Reading a binder interface on OBP15, one swap at a time

The target is OBP15 from the hoverfly Episyrphus balteatus, one of the odorant-binding proteins, which carry small scent molecules.

Target sequence: MKLFIILALVALTSATKWKPKTYKEWQEVEVKCEEQHKVSPEIKEKAKTARYLPKEQFEKNLCYMRGAELWNDSKGYNVDGMITLIKSIPAEENIDKDSQIDIFMKCIDNNSEGSHPIDWAYRGYKCFRDNGNLYTNLGKGKYYEEPEN

Starting binder, 65 residues: MSEIDKEIIELMSQLSEEQVQRIIAMGTIKIVFIGSDISDAKYYMKYLLKKQIKKNKKKKKKKNN

Folding the sequences together gives this model.
């Protein structure tokens, strides 16, 4: 009985690896997010120089994160997916990936206060922005890339 | 379906599923973390698809020599 339960739990947790969407699935995410989040030119211009993305722009980015399974309104940031992206940063960037993972883990929270999902995600985002250039460094991720011969 | 979508689908047909998944992930990173608009992300994916096709042809030439 107990051994069965332990093996089943291990199998469930070990079977879930973050993977990119197919192009068809990605197009479905695009259609949804572009229809639901029409960000004005004024907000887009403000976003270019702001320390934090305006919340309206961040809501659109979060829609894409939901579609990519990097964010879930009930579970928060996908830890496996975000760590996969940190590890995919090219060695040429000379970034301490273990330090970036530690920052990520310290920034996320379990939403014990029950914030609205957008506010919960934005809190983590601001922490990523403020600490160790984590958010900028996530933009350098490549998932993986085949070496040039 | 837009013209660039048709181009991307055609290029994808010339690559492995694994190669395509990697390139789509990089397009997602462009949107989410860099803040690129959708058209810029699609042009980036098109570029990466073409680059990978060239790499595959180069490997095939080396193997045949």
């Amino acid at each position: 009985m107990k051994l069965f339960i332990i093996l089943a739990l291990v199998a469930l947790t070990s079977a879930t690896k973050w993977k990119p969407k197919t192009y068809k699935e990605w197009q479905e995410v695009e259609v949804k997010c572009e229809e639901q989040h029409k960000v004005s030119p004024e907000i887009k211009e403000k976003a270019k120089t702001a320390r934090y993305l305006p919340k309206e722009q961040f809501e659109k980015n979060l829609c894409y994160m939901r579609g990519a399974e990097l964010w879930n309104d009930s579970k928060g940031y996908n830890v496996d997916g975000m760590i996969t992206l940190i590890k995919s940063i090219p060695a040429e960037e000379n970034i301490d990936k273990d330090s970036q993972i530690d920052i990520f883990m310290k920034c996320i929270d379990n939403n014990s206060e029950g914030s609205h999902p957008i506010d919960w995600a934005y809190r983590g985002y601001k922490c990523f922005r403020d600490n160790g250039n984590l958010y900028t460094n996530l933009g350098k991720g490549k998932y993986y890339e085949e070496p040039e011969n | 379906m837009s013209e660039i979508d048709k181009e991307i689908i055609e290029l994808m047909s010339q690559l492995s599923e694994e190669q395509v998944q990697r390139i789509i992930a990089m397009g997602t990173i462009k949107i989410v973390f860099i803040g690129s608009d959708i058209s810029d992300a699609k042009y980036y994916m098109k570029y990466l698809l073409k680059k990978q096709i060239k790499k595959n042809k180069k490997k095939k030439k080396k193997k045949n020599n």

The site is a mostly nonpolar face of the target. Its helices supply Y23, W26, Y64, M65, M82 and L85, with Q27 and E30 as polar neighbours; its loops add P20, Y135 and G139. The starting binder covered this face with three helices. Helix 1 used D5, I8, I9 and M12 around the target's Y23, helix 2 laid a nonpolar stripe from I24 to I34 across the middle, and helix 3 brought I38, K42 and M45. Poses and outcomes alike were computed by a structure prediction model; nothing was measured in the lab. Each trial below changed the current lead, which at first was the starting binder.

Trial 1. The swap was I38A. With it in place, the binder was predicted to bind the target far worse, so the lead stayed as it was. I38, on helix 3, had packed against the target's W26, E30 and Y64. The variant gave no pose reliable enough to read new contacts from. A likely reason is size: alanine is too small to cover the two aromatic rings as isoleucine did.

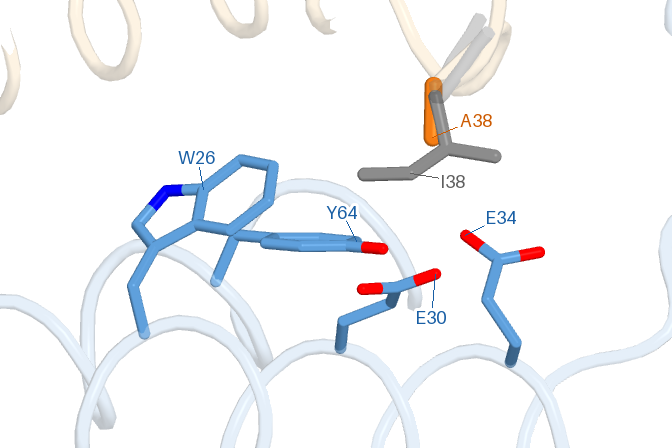
Close-up of I38A laid onto the earlier design's pose, with the old side chain gray, the new one orange and the target's W26, E30, E34 and Y64 blue. Dashes in these pictures mark polar contacts in a single prediction; only those that persist from model to model count as bonds in the text.

Trial 2. The swap was D5Y. For this variant, predicted affinity relative to the current lead fell sharply, and the lead was kept. D5, on helix 1, had hydrogen-bonded to the target's Y23 and Q27, despite sitting near the like-charged E30. Again no trustworthy pose emerged. Tyrosine is much bulkier and carries no charge, so it probably could not stand in for a small acid here.

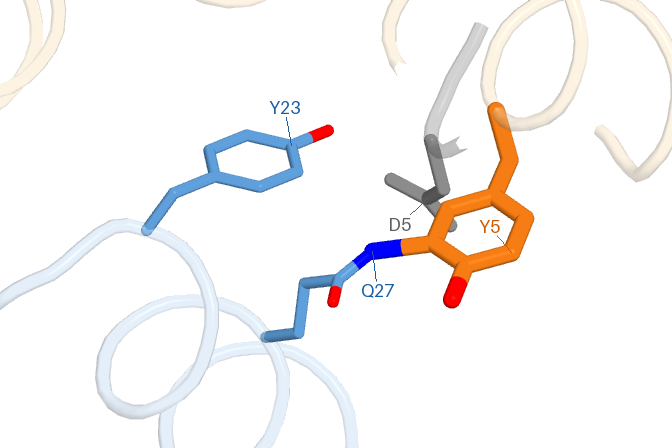
Close-up of D5Y beside the target's Y23 and Q27.

Trial 3. Two swaps came together, I34D/S36Y. With both in place, the target was predicted to be engaged far better than by the current lead, and the pair was carried forward. I34, at the end of helix 2, had packed only on the target's G139; D34 hydrogen-bonded to T136, including its backbone. In the following loop, S36 had made no steady contact, while Y36 hydrogen-bonded to N61 through its own backbone. The pose shifted, and the binder's D37 gained a hydrogen bond to Q57 and a salt bridge with K60. Polar groups probably suit this edge better than isoleucine did, but the two swaps were never separated.

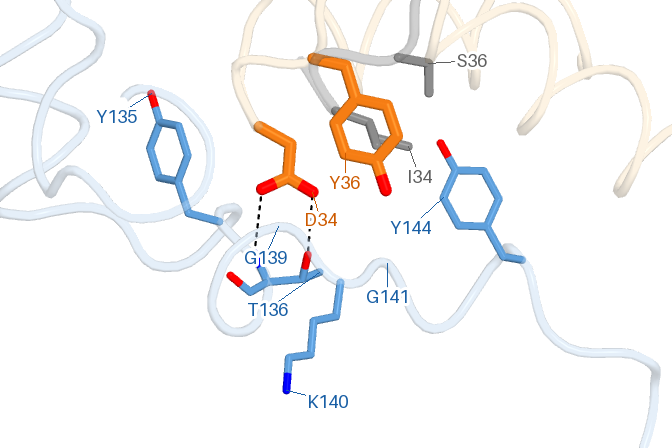
Close-up of I34D/S36Y with the target's Y135, T136, G139, K140, G141 and Y144.

Trial 4. The swap was Y47K. Under this variant, interaction with the target was predicted to be about unaffected, and the lead stayed. Y47, on helix 3, had packed on the target's Y144; K47 only grazed Y144 and E145. The lost ring contact seems to have mattered little, which suggests a tolerant outer position.

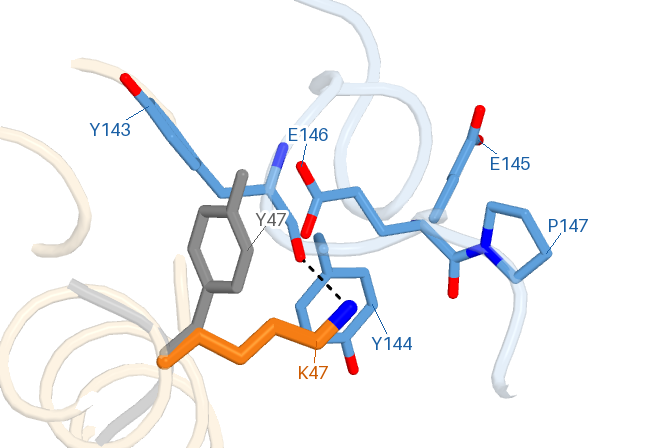
Close-up of Y47K near the target's Y143, Y144, E145, E146 and P147.

Trial 5. The swaps were K42H/Y44V. With them in place, the binder was predicted to bind the target worse, and neither was kept. On helix 3, K42 had packed on the target's W26 and E30 and formed a salt bridge with E30; H42 kept only a hydrogen bond to E30. V44 still packed on Y143, as Y44 had. Histidine is usually uncharged at neutral pH, so a weaker charge pairing may be to blame, though the trial cannot divide the loss between the swaps.

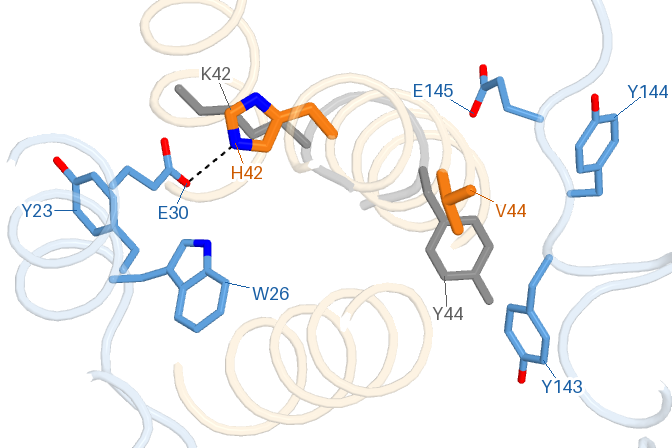
Close-up of K42H/Y44V with the target's Y23, W26, E30, Y143, Y144 and E145.

Trial 6. The swap was F33L. For this variant, predicted affinity stayed about level with the current lead, which was retained. F33, in the middle of helix 2, had packed on the target's M82, L85, I86, F128, L134 and Y135; L33 kept M82, F128 and L134. Leucine is smaller but still nonpolar, which may be enough in this greasy patch.

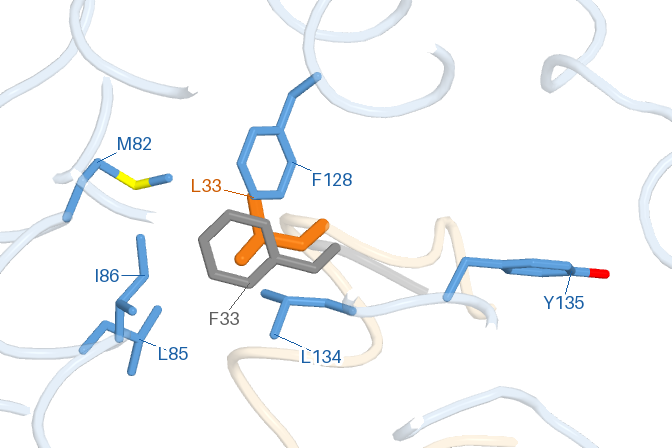
Close-up of F33L among the target's M82, L85, I86, F128, L134 and Y135.

Trial 7. The swaps were D40P/K42Q. With both in place, the target was predicted to be engaged far worse than by the current lead, and they were dropped. D40, on helix 3, had no steady contact with the target, while K42 held its salt bridge with E30. No dependable pose came back. Proline tends to disrupt helices and glutamine cannot form a salt bridge; either could have done the harm, and the trial does not say which.

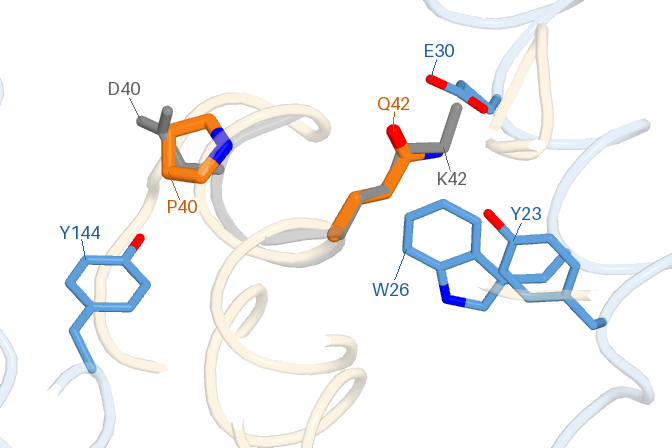
Close-up of D40P/K42Q laid onto the earlier design's pose, with the target's Y23, W26, E30 and Y144.

Trial 8. The swap was A25I. Under this variant, interaction with the target was predicted to be favoured, and I25 joined D34 and Y36 in the current lead. A25, on helix 2, had only brushed the target's P20, L85 and S88; I25 packed against all three. Nearby, the binder's R22 also reached P90, and M26 reached E93. The simplest reading is that a larger nonpolar side chain filled space alanine left open.

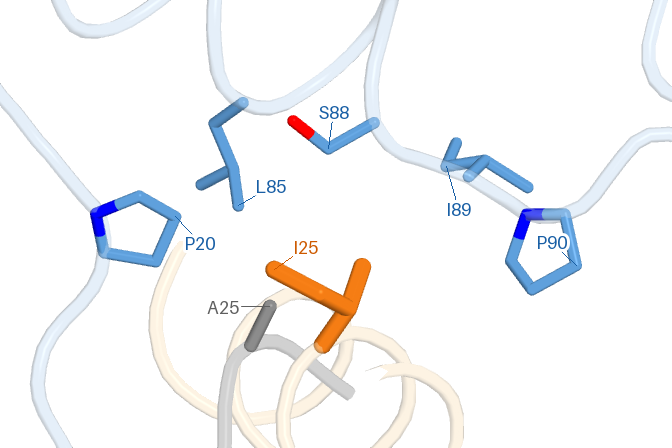
Close-up of A25I with the target's P20, L85, S88, I89 and P90.

Trial 9. The swap was D34E. With it in place, the binder was predicted to bind the target about equally well, and D34 stayed. In the current lead, D34 formed a salt bridge with the target's R129, hydrogen-bonded to it through its backbone, and packed on Y135. E34 kept Y135 and added L138 but lost R129. The contacts do not show why this cost nothing; perhaps the added packing made up for the lost charge pair.

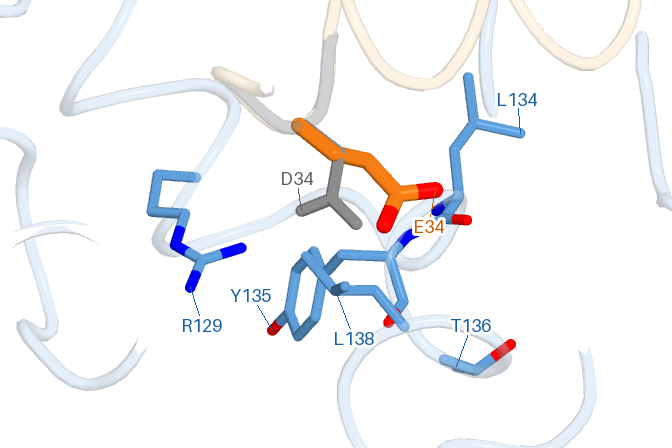
Close-up of D34E with the target's R129, L134, Y135, T136 and L138.

Trial 10. The swap was K30W. For this variant, predicted affinity fell relative to the current lead, which was kept. The side chain of K30, on helix 2, had hydrogen-bonded to the backbone of the target's Y135; W30 packed on Y143 instead. The pose shifted, and I25 lost L85 and S88. The bulky ring probably fits poorly where a slim, polar chain had sat.

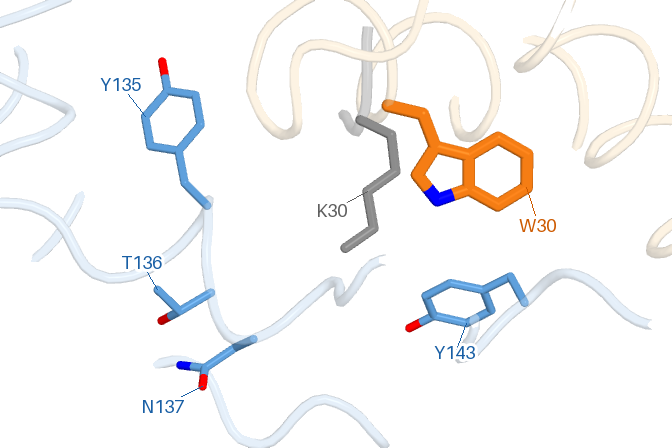
Close-up of K30W near the target's Y135, T136, N137 and Y143.

Trial 11. The swap was D40L. With it in place, the target was predicted to be engaged about as well as by the current lead, so D40 remained. D40 had no steady contact; L40 packed on the target's Y143 and Y144. That extra packing brought no predicted gain, perhaps because it lies at the rim.

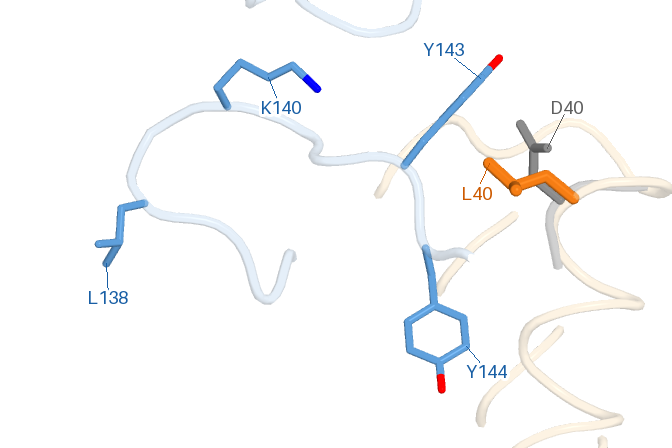
Close-up of D40L with the target's L138, K140, Y143 and Y144.

Trial 12. The swap was D40S. Under this variant, interaction with the target was predicted to be about unaffected, and the lead stood. S40 made only faint contact with the target's Y143, Y144 and E145. Together with trial 11, this suggests that the aspartate itself is not needed at position 40.

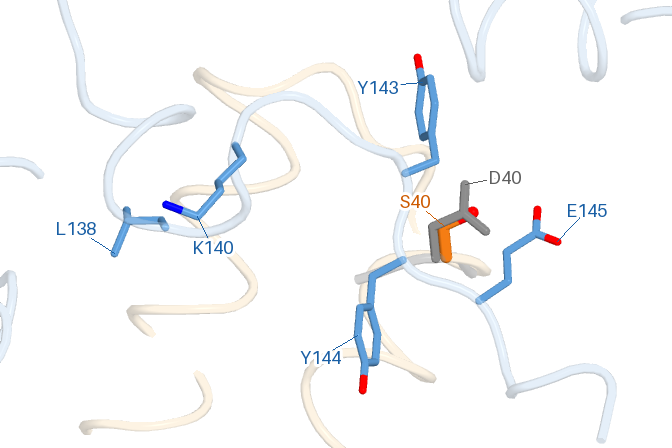
Close-up of D40S with the target's L138, K140, Y143, Y144 and E145.

Trial 13. The swaps were I8W/I25L. With both in place, the binder was predicted to bind the target worse, and both were set aside. W8, on helix 1, still packed on the target's Y23, as I8 had. L25 kept P20 and S88 and met W18, but lost L85. The pose shifted, and R22 and M26 lost P90 and E93. Altered side-chain shape may have upset the packing, but the swaps cannot be judged separately.

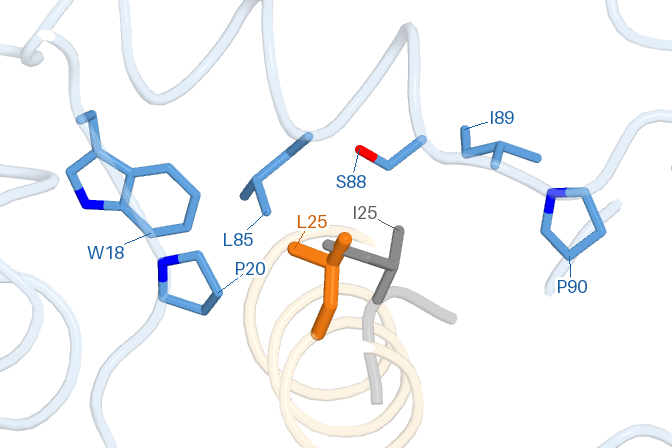
Close-up of I25L, one of the trial's two swaps, with the target's W18, P20, L85, S88, I89 and P90.

Trial 14. The swap was I8K. For this variant, predicted affinity fell far below that of the current lead, and I8 was kept. K8 still packed on the target's Y23, but the pose shifted and D5 lost its hydrogen bonds to Y23 and Q27. A charged chain is probably a poor substitute for a nonpolar one against this ring.

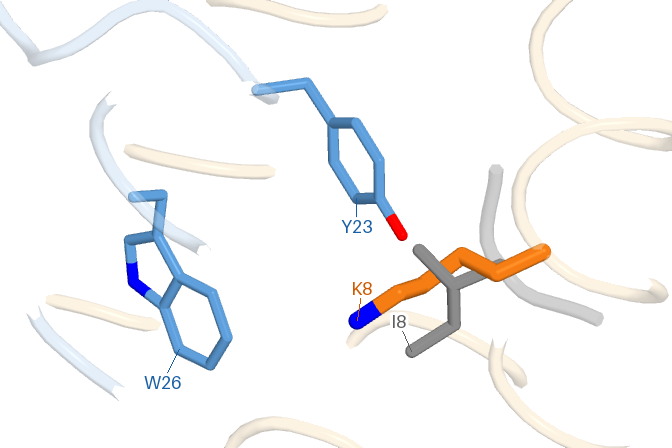
Close-up of I8K, the old binder laid onto the new pose, with the target's Y23 and W26.

Trial 15. The swap was D37L. With it in place, the target was predicted to be engaged about as well as by the current lead, which did not change. D37, in the loop before helix 3, had packed on the target's Y64; L37 packed on K44, Q57, K60 and Y64. Elsewhere, D34 lost its salt bridge with R129. The wider packing may have offset such losses.

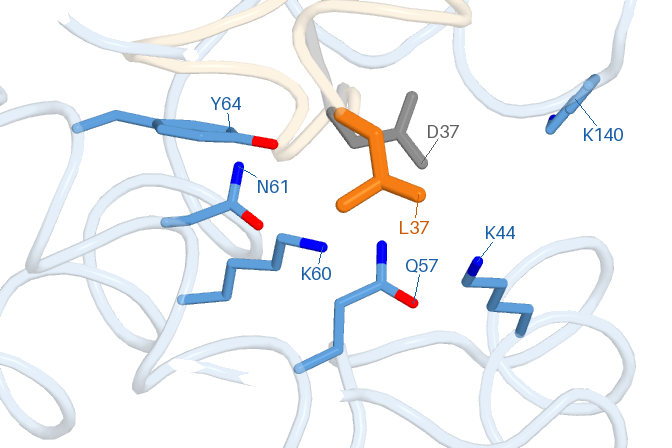
Close-up of D37L with the target's K44, Q57, K60, N61, Y64 and K140.

Trial 16. The swap was I24F. Under this variant, interaction with the target was predicted to be disfavoured, and I24 stayed. F24, on helix 2, still packed on the target's Y23, but the pose shifted: D5 lost Q27, R22 lost P90 and I25 lost L85. Phenylalanine is probably too large for this spot.

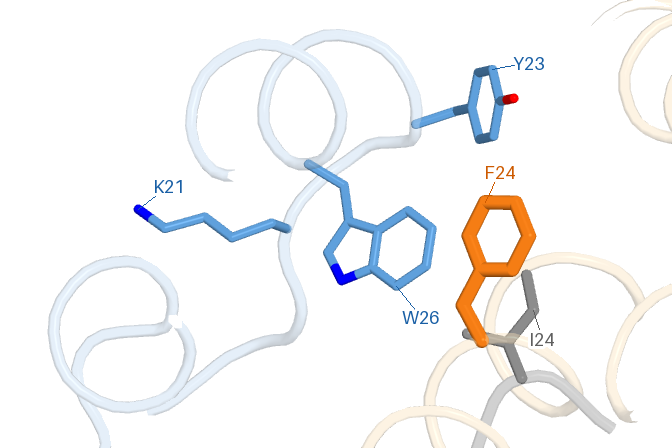
Close-up of I24F with the target's K21, Y23 and W26.

Trial 17. The swap was D37E. With it in place, the binder was predicted to bind the target about equally well, and the lead was unchanged. E37 gave up Y64 for a hydrogen bond to the target's Q57 and a salt bridge with K60, but sat near the like-charged E34. These effects may roughly cancel.

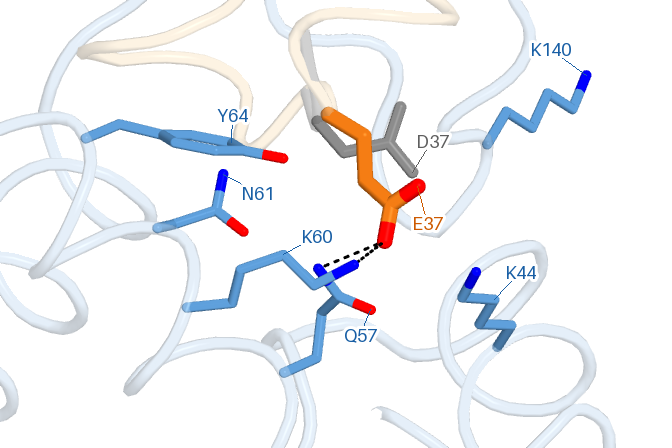
Close-up of D37E with the target's K44, Q57, K60, N61, Y64 and K140.

Trial 18. The swap was I24V. For this variant, predicted affinity stayed about level with the current lead, so I24 was kept. V24 packed on the target's T22 and Y23. Valine is nonpolar and no larger than isoleucine, which fits its being tolerated where phenylalanine was not.

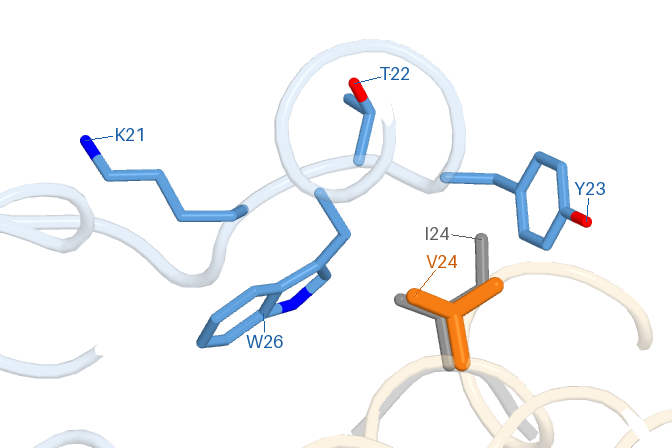
Close-up of I24V with the target's K21, T22, Y23 and W26.

The overall best was therefore the lead set in trial 8: the starting binder with A25I, I34D and S36Y, predicted to bind far better than the start.

Final binder: MSEIDKEIIELMSQLSEEQVQRIIIMGTIKIVFDGYDISDAKYYMKYLLKKQIKKNKKKKKKKNN

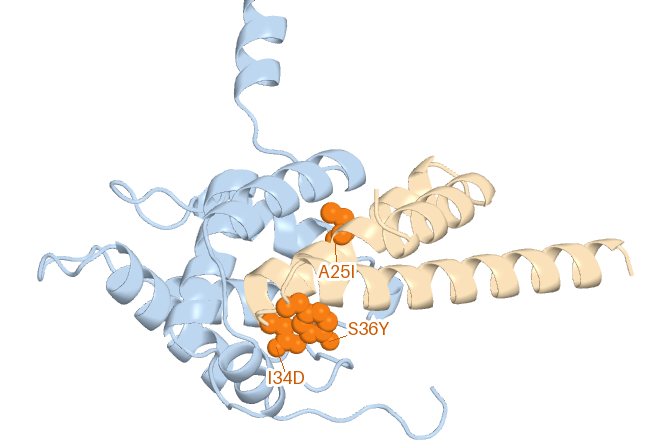
The whole final complex, target pale blue and binder pale orange, with the side chains that differ from the start as orange spheres.

What this target wants from a binder

The predictions favor a nonpolar core with a few well-placed polar contacts. Position 38 wants isoleucine against the target's W26 and Y64; alanine was far worse. Position 25 favors isoleucine over alanine beside P20, L85 and S88. Around Y23, position 8 favors isoleucine over lysine, and position 24 accepts isoleucine or valine but not the larger phenylalanine. Position 33 accepts phenylalanine or leucine.

Among polar positions, 5 favors aspartate, near Y23 and Q27, over tyrosine, and 30 favors lysine, reaching the backbone of Y135, over tryptophan. Lysine at 42 looks valuable opposite E30, but both trials that replaced it changed another residue too. An acid at 34 with tyrosine at 36 was far better than the original pair, though their shares are unknown; at 34, aspartate and glutamate came out alike.

Positions 37, 40 and 47 tolerated varied side chains, so they are poor places to look for gains, with proline at 40 a suspected exception. Above all, the predictions advise against shrinking the side chain at 38, placing a charge at 8, or forcing bulky rings into 5, 24 or 30.